# Shaping an antibody against a DUF3788 family protein

The starting design is an antibody Fv that sets both its heavy and light chains against a bacterial DUF3788 family protein.

Target: MKSEDPTKLITGLINFIRFAYSPEEKTKESKEGEKTIFFRKGGKSLCYIETKNGVYTVTVVIGASLNEKVQQADISLKAKDIFKKAKQFHDGKWLFFEIKTNRDIDDVKSLLAIKRPLRKK

Starting design: VH: QVQLKQSDAELVKPGASVKISCKASGYDFIYYAIHWVKQKPEQGLDWIGYIFLYYDDIKYNEKFKDKVTLTADKSSSTASMHLNSLTSEDSAVYFCKRADDSEYYWGQGTTLTVSS VL: DILMTQSHKFMSTSVGDRVSITCKASQDVRLMLAWYQQKPGRSPKVLIYSAALQATGVPDRFTGSGSGTDFTLTISNVQSEDLTDYFCQQYGSQPLTFGVGTKLELK

This is the structural model for those sequences.
């Protein structure tokens, strides 16, 4: 596979989220340059994007009411495996995606669309 | 309008058993776990466990597994915590709680007093 | 079990001040950390979830920071109603565990 630059991938995802959802944002940065961007819409999480040592991790929290939709979603086998193995915390399953390829971005976008359909009422 | 309404305070004797209930309203009960928390005066909070009907899952903190039984009834949207073999160490306020994105809902608490 | 340590049981402040309450986890809990306020005789009220996000209806003067093991709740422009108890809680590992609390008092 051709090199996919994780920085370009995550920048594209951030731009997509801003364009598609007009989200509420919060950014926290550590002294060591570790960065977390929190995206929410209507007070509900969309995703969290963590940057640490050049590694980008996207966290998507999935509530139990969305379980069937995620199981039926057209997402990669990798993403389905992440969902199946994810721990259930008190606020949902926390899905951690280390961003390496365009397919990782497509999976995240599909999960965001399940949490928050793009044509909001 | 999510609400968790707990049963009234209890005064019981050592050795007895008690059931503390938590009635949920304003949401679809099976899709969210109900957690139970113990609080003694001047002490921190102890997580007791949870019951999660959608996943048919019950988890206990090991320190409470022989003391507590958690049940839930979906038709009445009520979670219950049964405590057995009561001692003065069980005197506390007990909370049920449910979490959602950005919103955490707590019952009002049920005070249990175990006294001779 | 993950031990949650709040280094100060009591902190003195004045209305209008900025105060920071710290919480340390004995193991990495990533962002899975909440802060609660509790007034006497009342249920805990969540202030911060996911380490840094204000819960619905929480004033902007309450901010959270940190990840992993070191977390801070900061109260800017302290109000008289803020002079009460604050607990951290991790939810990244079972059993869920709480700090013992920090009571914020008038100087």
């Amino acid at each position: 596979m051709k090199s996919e630059d994780p920085t370009k991938l995550i920048t594209g995802l951030i731009n997509f989220i801003r364009f598609a959802y007009s989200p509420e944002e919060k950014t926290k940065e550590s002294k060591e340059g570790e960065k977390t961007i929190f995206f929410r819409k209507g007070g509900k999480s969309l995703c969290y994007i963590e940057t640490k040592n050049g590694v980008y991790t996207v966290t998507v929290v999935i509530g139990a009411s969305l379980n069937e939709k995620v199981q039926q979603a057209d997402i990669s086998l990798k993403a389905k495996d992440i969902f199946k193995k994810a721990k259930q915390f008190h606020d949902g399953k926390w899905l951690f995606f280390e961003i390496k390829t365009n397919r990782d971005i497509d999976d995240v976008k599909s999960l965001l669309a399940i949490k928050r359909p793009l044509r909001k009422k | 309008q999510v609400q968790l309404k707990q049963s009234d305070a209890e005064l019981v004797k050592p050795g007895a058993s008690v059931k503390i209930s938590c009635k949920a309203s304003g949401y679809d009960f099976i899709y969210y776990a109900i957690h139970w928390v113990k609080q003694k005066p001047e002490q921190g909070l102890d997580w007791i466990g949870y019951i999660f009907l959608y996943y048919d899952d019950i988890k206990y903190n090991e320190k409470f597994k022989d003391k507590v039984t958690l049940t839930a009834d979906k038709s009445s949207s009520t979670a219950s915590m049964h405590l057995n073999s009561l001692t003065s160490e069980d005197s506390a306020v007990y909370f049920c709680k449910r979490a959602d994105d950005s919103e955490y809902y707590w019952g009002q608490g049920t005070t249990l007093t175990v006294s001779s | 079990d993950i031990l949650m340590t709040q280094s100060h049981k009591f902190m003195s402040t004045s209305v209008g001040d900025r105060v920071s309450i710290t919480c340390k986890a004995s193991q990495d809990v990533r962002l899975m950390l909440a802060w609660y306020q509790q007034k006497p005789g009342r249920s805990p009220k969540v202030l911060i979830y996911s380490a840094a996000l204000q819960a619905t209806g929480v004033p902007d003067r309450f901010t959270g920071s940190g990840s992993g093991t070191d977390f801070t709740l900061t109260i800017s422009n302290v109000q008289s109603e803020d002079l009460t108890d604050y607990f951290c809680q991790q939810y990244g590992s079972q059993p869920l565990t709480f700090g013992v609390g920090t009571k914020l008092e008038l100087k």

Every complex described here is modelled, so structures and binding outcomes are predictions rather than measurements. Numbering is sequential along each chain, and antibody residues are marked heavy or light.

Heavy Y31, F52, Y54 and Y55 gather around target A64, while heavy H35, A99 and Y104 and light Y91 surround target H90. Heavy D100 and D101 reach target K44 and S45. Light L31 and L53 lie on target strands bearing F38 and Y48.

## 1. Heavy I30T, Y31D and E103Q

Q: Are heavy I30T, Y31D and E103Q together an upgrade over the starting design for binding?

A: No, they are a large predicted downgrade. Heavy Y31 rested against target A64 and S65, while the other two positions made no lasting contact. Trading that ring for a small charge may be the cost, but the candidate cannot be placed reliably, and no swap is isolated.

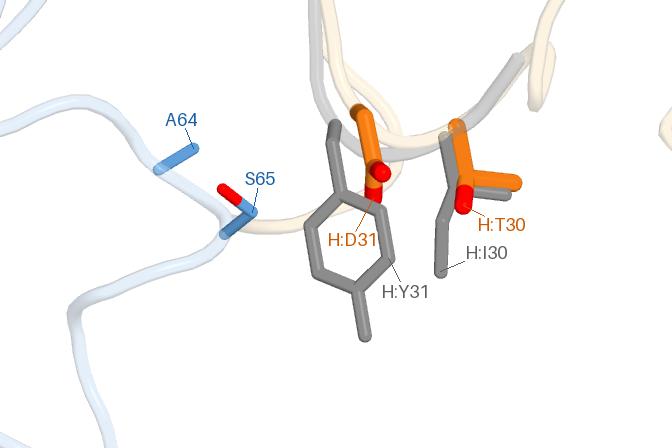
Heavy Y31D and I30T are shown with target A64 and S65, with old side chains gray, new ones orange and target residues blue. The close-ups each come from a single predicted structure, whose polar contacts are dashed; the description keeps to bonds found in a majority of the models.

## 2. Light L53K

Q: Is binding to the target preserved in the light L53K candidate?

A: No, predicted binding is greatly reduced, and no dependable pose emerges. This CDR-L2 leucine lay against target F38, R40 and Y48. Lysine probably covers the rings less well and brings positive charge beside the arginine.

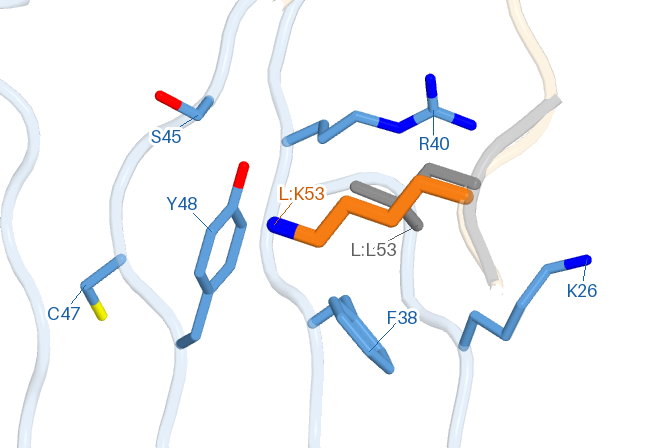
Light L53K is overlaid on the earlier pose, with target F38, R40 and Y48.

## 3. Heavy D100E, light L31R and L53I

Q: Would heavy D100E with light L31R and L53I make a stronger or a weaker binder?

A: Much weaker, the prediction suggests, with the new contacts uncertain. Heavy D100 formed a salt bridge with target K44, and both leucines covered target F38 and Y48. Arginine may suit that aromatic surface poorly, though the longer acid or reshaped isoleucine could also matter.

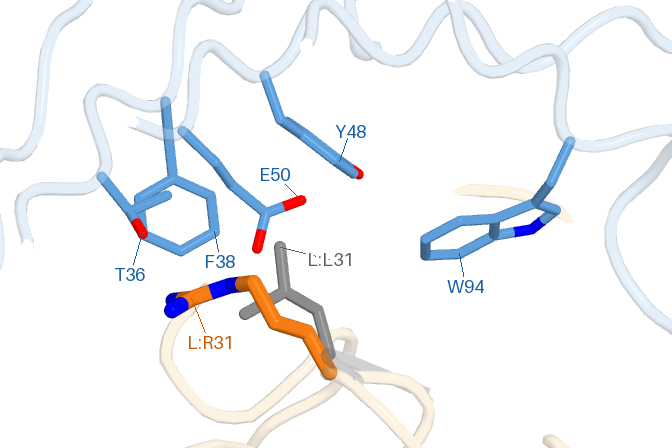
Light L31R is overlaid on the earlier pose, with target F38, Y48, E50 and W94.

## 4. Heavy Y31F and D101Y, light L53I

Q: In which direction do heavy Y31F and D101Y with light L53I shift affinity?

A: Downward; predicted affinity drops sharply, and the pose is unresolved. Heavy D101 in CDR-H3 hydrogen-bonded to the side chain and backbone of target S45, which bulky tyrosine may not manage. The two milder swaps also alter packing residues, so the cause remains open.

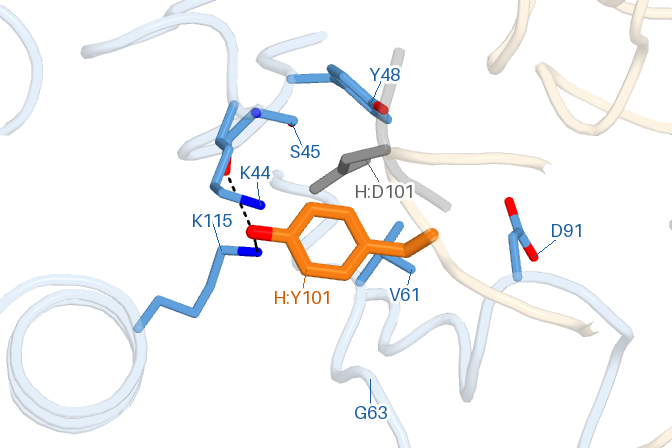
Heavy D101Y is shown with target K44, S45 and K115.

## 5. Heavy D101Y, light R30S and A52Y

Q: Is heavy D101Y with light R30S and A52Y an upgrade for binding?

A: No, it is a steep predicted downgrade, without a trustworthy pose. Light R30 had paired with target E50, and light A52 fitted against target K28 and F38. Serine drops the charge, and tyrosine may crowd the alanine's site. Heavy D101Y is again suspect, but is not tested alone.

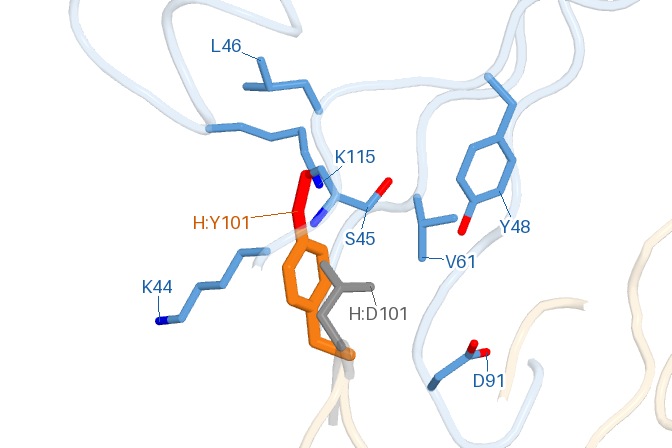
Heavy D101Y is shown with target K44, S45 and V61.

## 6. Light Q54E

Q: Is binding preserved with light Q54E?

A: Preserved and improved, by prediction. This CDR-L2 position keeps its backbone hydrogen bond to target R40 and adds a salt bridge with target K26. The charge pair apparently outweighs the loss of light A52's backbone bond to that lysine. The swap is carried forward.

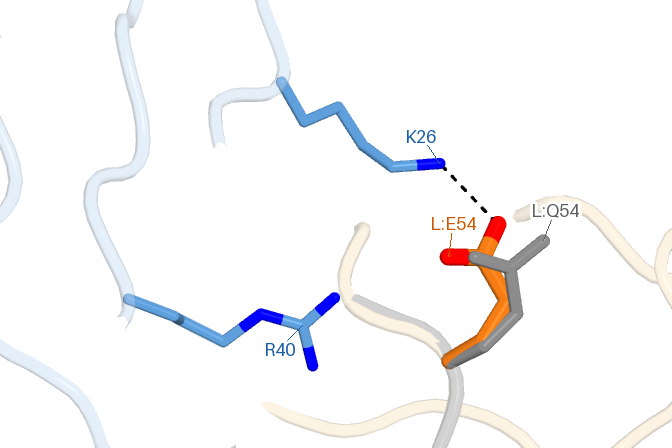
Light Q54E is shown with target K26 and R40.

## 7. Heavy I30T, light L33F and S50D

Q: Would heavy I30T with light L33F and S50D bind more strongly or more weakly than the best design so far?

A: More strongly, as modelled, and all three are kept. Heavy 30 and light 33 make no lasting target contact before or after. Light D50 retains serine's hydrogen bond and packing with target Y48 and gains contact with target W94, which light Y91 loses. It also sits near the like-charged target D91, so the contacts do not clearly explain the gain.

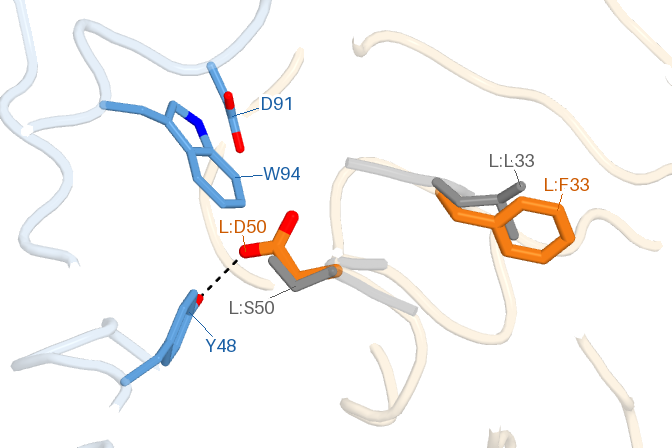
Light S50D and L33F are shown with target Y48, D91 and W94.

## 8. Heavy Y54S

Q: Which way does heavy Y54S move affinity?

A: Downward; a large drop is predicted. The CDR-H2 tyrosine leaned on target A64 and N67 and hydrogen-bonded to the latter, whereas serine holds neither. Heavy Y31 and Y55 also lose target A64. Despite new polar contacts elsewhere, the ring seems needed to brace this aromatic cluster.

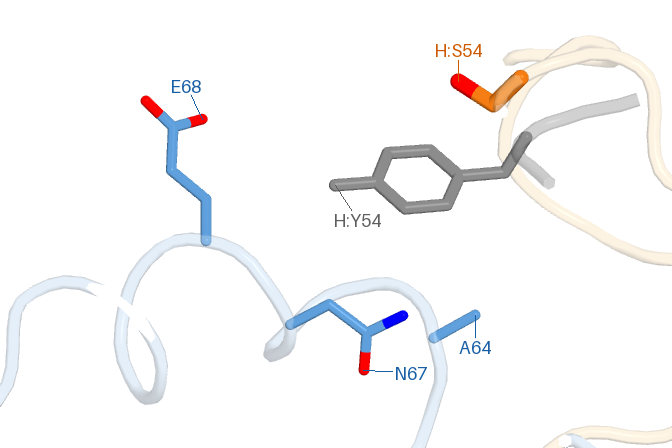
Heavy Y54S is shown with target A64, N67 and E68.

## 9. Heavy Y55E, light L31I and Y91F

Q: Is heavy Y55E with light L31I and Y91F an upgrade over the best design so far?

A: No, it is a major downgrade in predicted binding. Heavy Y55 pressed against target A64, Q88 and K93, but glutamate only grazes that area. Light I31 loses target F38 and E50, while light F91 keeps target H90 and adds target W94. Lost packing at two sites plausibly dominates.

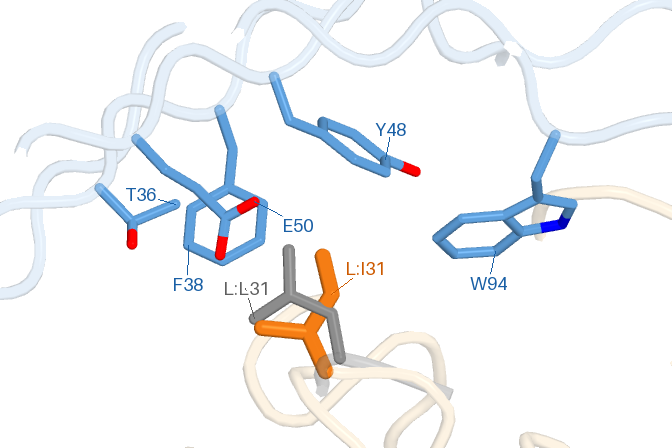
Light L31I is shown with target F38, Y48, E50 and W94.

## 10. Light L31I

Q: Is binding preserved with light L31I alone?

A: No, predicted binding is reduced. In CDR-L1, isoleucine keeps target F38, Y48 and W94 but loses target E50. Heavy D101 loses a hydrogen bond to target S45, though heavy Y55 gains one to target Q88. Leucine's shape seems to fit better, and the previous candidate's deeper fall suggests its other swaps added harm.

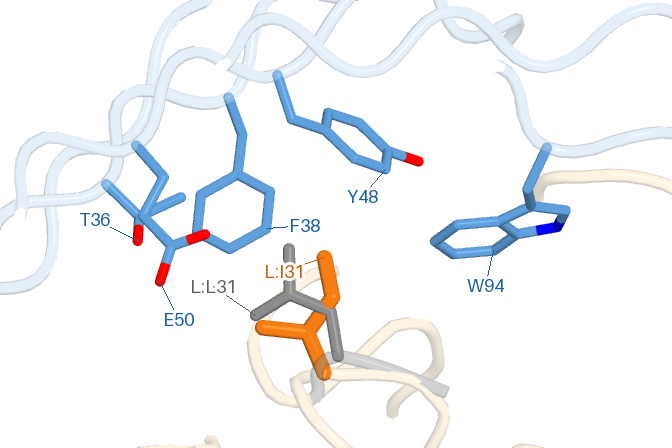
Light L31I is shown with target T36, F38, Y48, E50 and W94.

## 11. Heavy Y55Q and K97N, light A52V

Q: Would heavy Y55Q and K97N with light A52V make a stronger or a weaker candidate?

A: Far weaker, by prediction. Heavy Q55 gives up the tyrosine's packing, and heavy N97 loses a faint contact with target H90. Light V52 stays against target K28 and F38 and regains the backbone bond to target K26. The missing ring is a plausible cause, though light L31 also loses some packing.

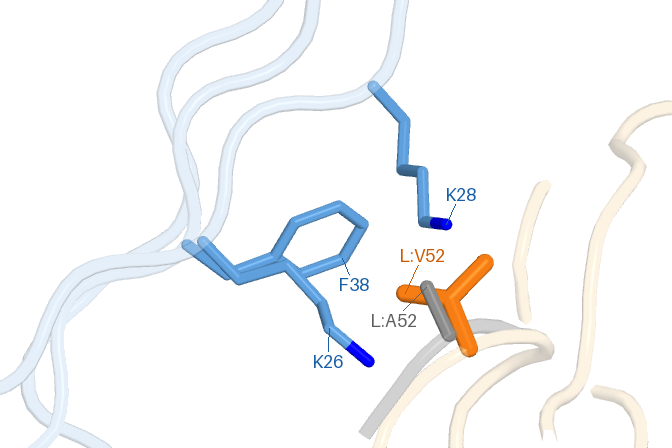
Light A52V is shown with target K26, K28 and F38.

## 12. Heavy Y55T, light R30N and D50P

Q: In which direction does affinity shift with heavy Y55T plus light R30N and D50P?

A: Downward; affinity is expected to drop. Heavy T55 loses the ring's contacts, and light N30 merely brushes target E50 and F96, forfeiting the salt bridge. Light P50 adds packing with target F38 but loses the hydrogen bond to target Y48. Together, these losses probably exceed the gains.

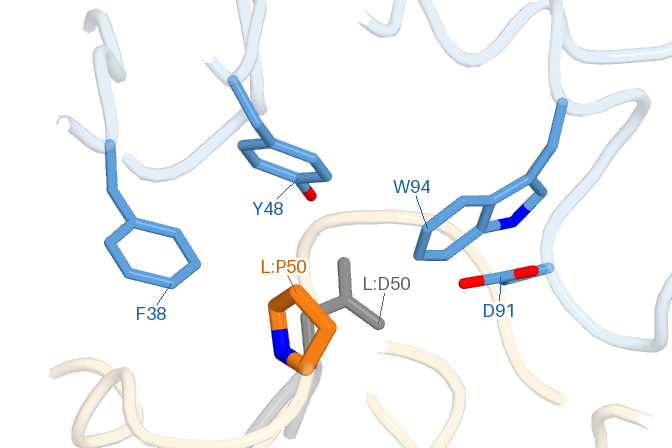
Light D50P is shown with target F38, Y48, D91 and W94.

## 13. Heavy Y104V, light D50L and Y91F

Q: Is heavy Y104V with light D50L and Y91F an upgrade for binding?

A: No, it is a large computed downgrade. Heavy V104 loses both the tyrosine's hydrogen bond and its packing with target H90. Light L50 exchanges the bond to target Y48 for contact with target F38, and light F91 adds target W94. Extra nonpolar contact seems a poor substitute for these specific interactions.

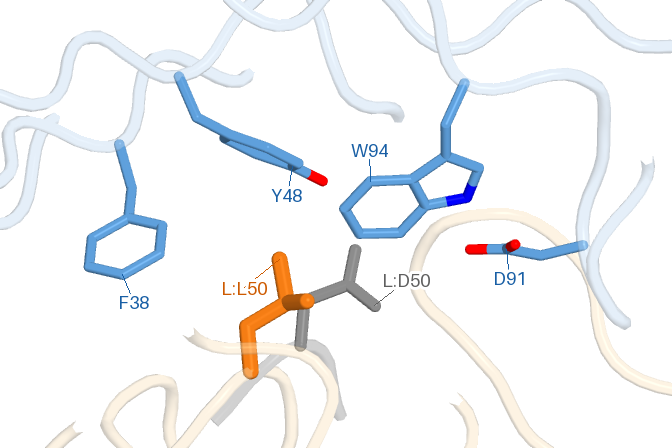
Light D50L is shown with target F38, Y48, D91 and W94.

## 14. Heavy E103A, light D50S and P95R

Q: Is binding preserved with heavy E103A plus light D50S and P95R?

A: Preserved and improved in the prediction, so all three are kept. The restored light S50 still bonds to target Y48, without placing negative charge near target D91. That relief may help, although aspartate was part of an earlier gain. Heavy 103 and light 95 make no lasting target contact in either form. Elsewhere, heavy Y55 gains hydrogen bonds to target N67 and Q88, while heavy D100 loses its salt bridge. No single swap can take the credit.

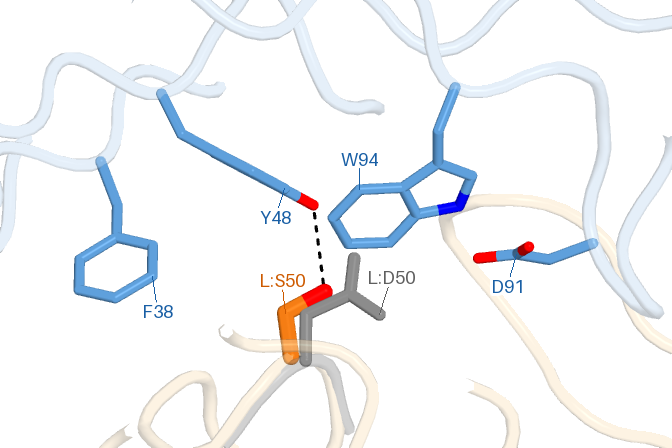
Light D50S is shown with target F38, Y48, D91 and W94.

## 15. Heavy S102K

Q: Would heavy S102K make a stronger or a weaker binder?

A: Neither; predicted binding is about equivalent, and the swap is not kept. Lysine retains serine's contact with target K44 and adds target G43, suggesting this CDR-H3 position has room for length but gains little from it.

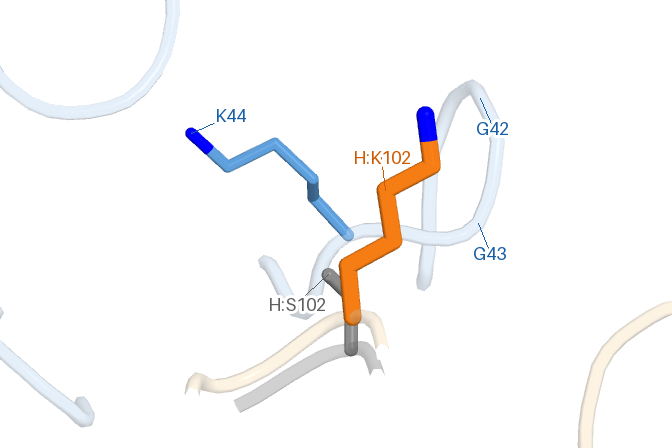
Heavy S102K is shown with target G42, G43 and K44.

## 16. Heavy Y54H, A99E and D100K

Q: Which way do heavy Y54H, A99E and D100K shift affinity?

A: Downward; predicted affinity falls steeply. Heavy E99 adds a hydrogen bond to target H90, and heavy K100 meets target D91 more fully. However, heavy H54 loses target N67, heavy K97 loses its bond to target H90, and heavy D101 loses packing with target S45 and V61. The new contacts may come at their neighbours' expense.

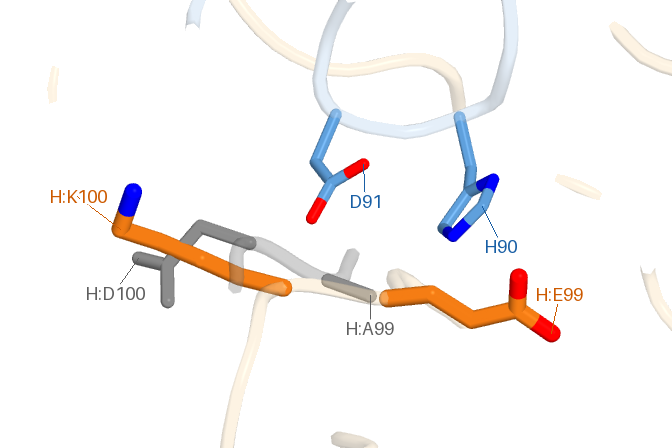
Heavy A99E and D100K are shown with target H90 and D91.

## The resulting design and what the target wants

The best design is candidate 14: VH: QVQLKQSDAELVKPGASVKISCKASGYDFTYYAIHWVKQKPEQGLDWIGYIFLYYDDIKYNEKFKDKVTLTADKSSSTASMHLNSLTSEDSAVYFCKRADDSAYYWGQGTTLTVSS VL: DILMTQSHKFMSTSVGDRVSITCKASQDVRLMFAWYQQKPGRSPKVLIYSAALEATGVPDRFTGSGSGTDFTLTISNVQSEDLTDYFCQQYGSQRLTFGVGTKLELK

It carries heavy I30T and E103A with light L33F, Q54E and P95R. Its interface is confidently modelled, and it is predicted to bind far better than the start.

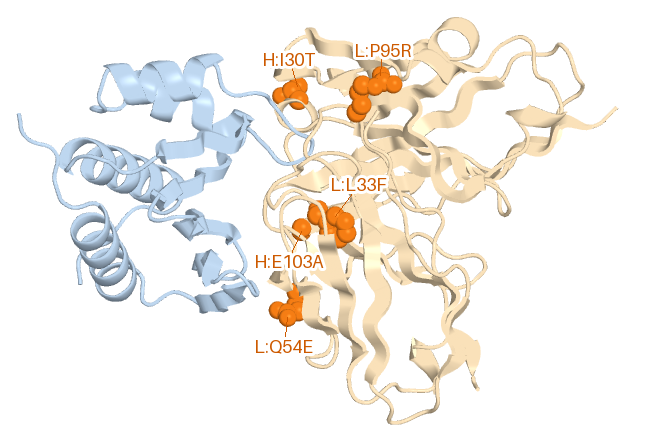
The whole final complex shows the target in pale blue and the binder in pale orange, with side chains that differ from the start as orange spheres.

The predictions favor tyrosines around target A64, most clearly at heavy 54 and, from combined swaps, at heavy 31 and 55. They favor leucines at light 31 and 53 over the target's aromatic strands, and glutamate at light 54 beside target K26. Less directly, they support heavy Y104 at target H90, a compact acid at heavy 101 by target S45 and K115, and a small hydrogen-bonding residue at light 50 for target Y48.

They argue against stripping away those rings, putting positive charge at light 53, or assuming isoleucine can replace leucine. An added contact is not enough for a predicted gain, especially when established packing or hydrogen bonds give way.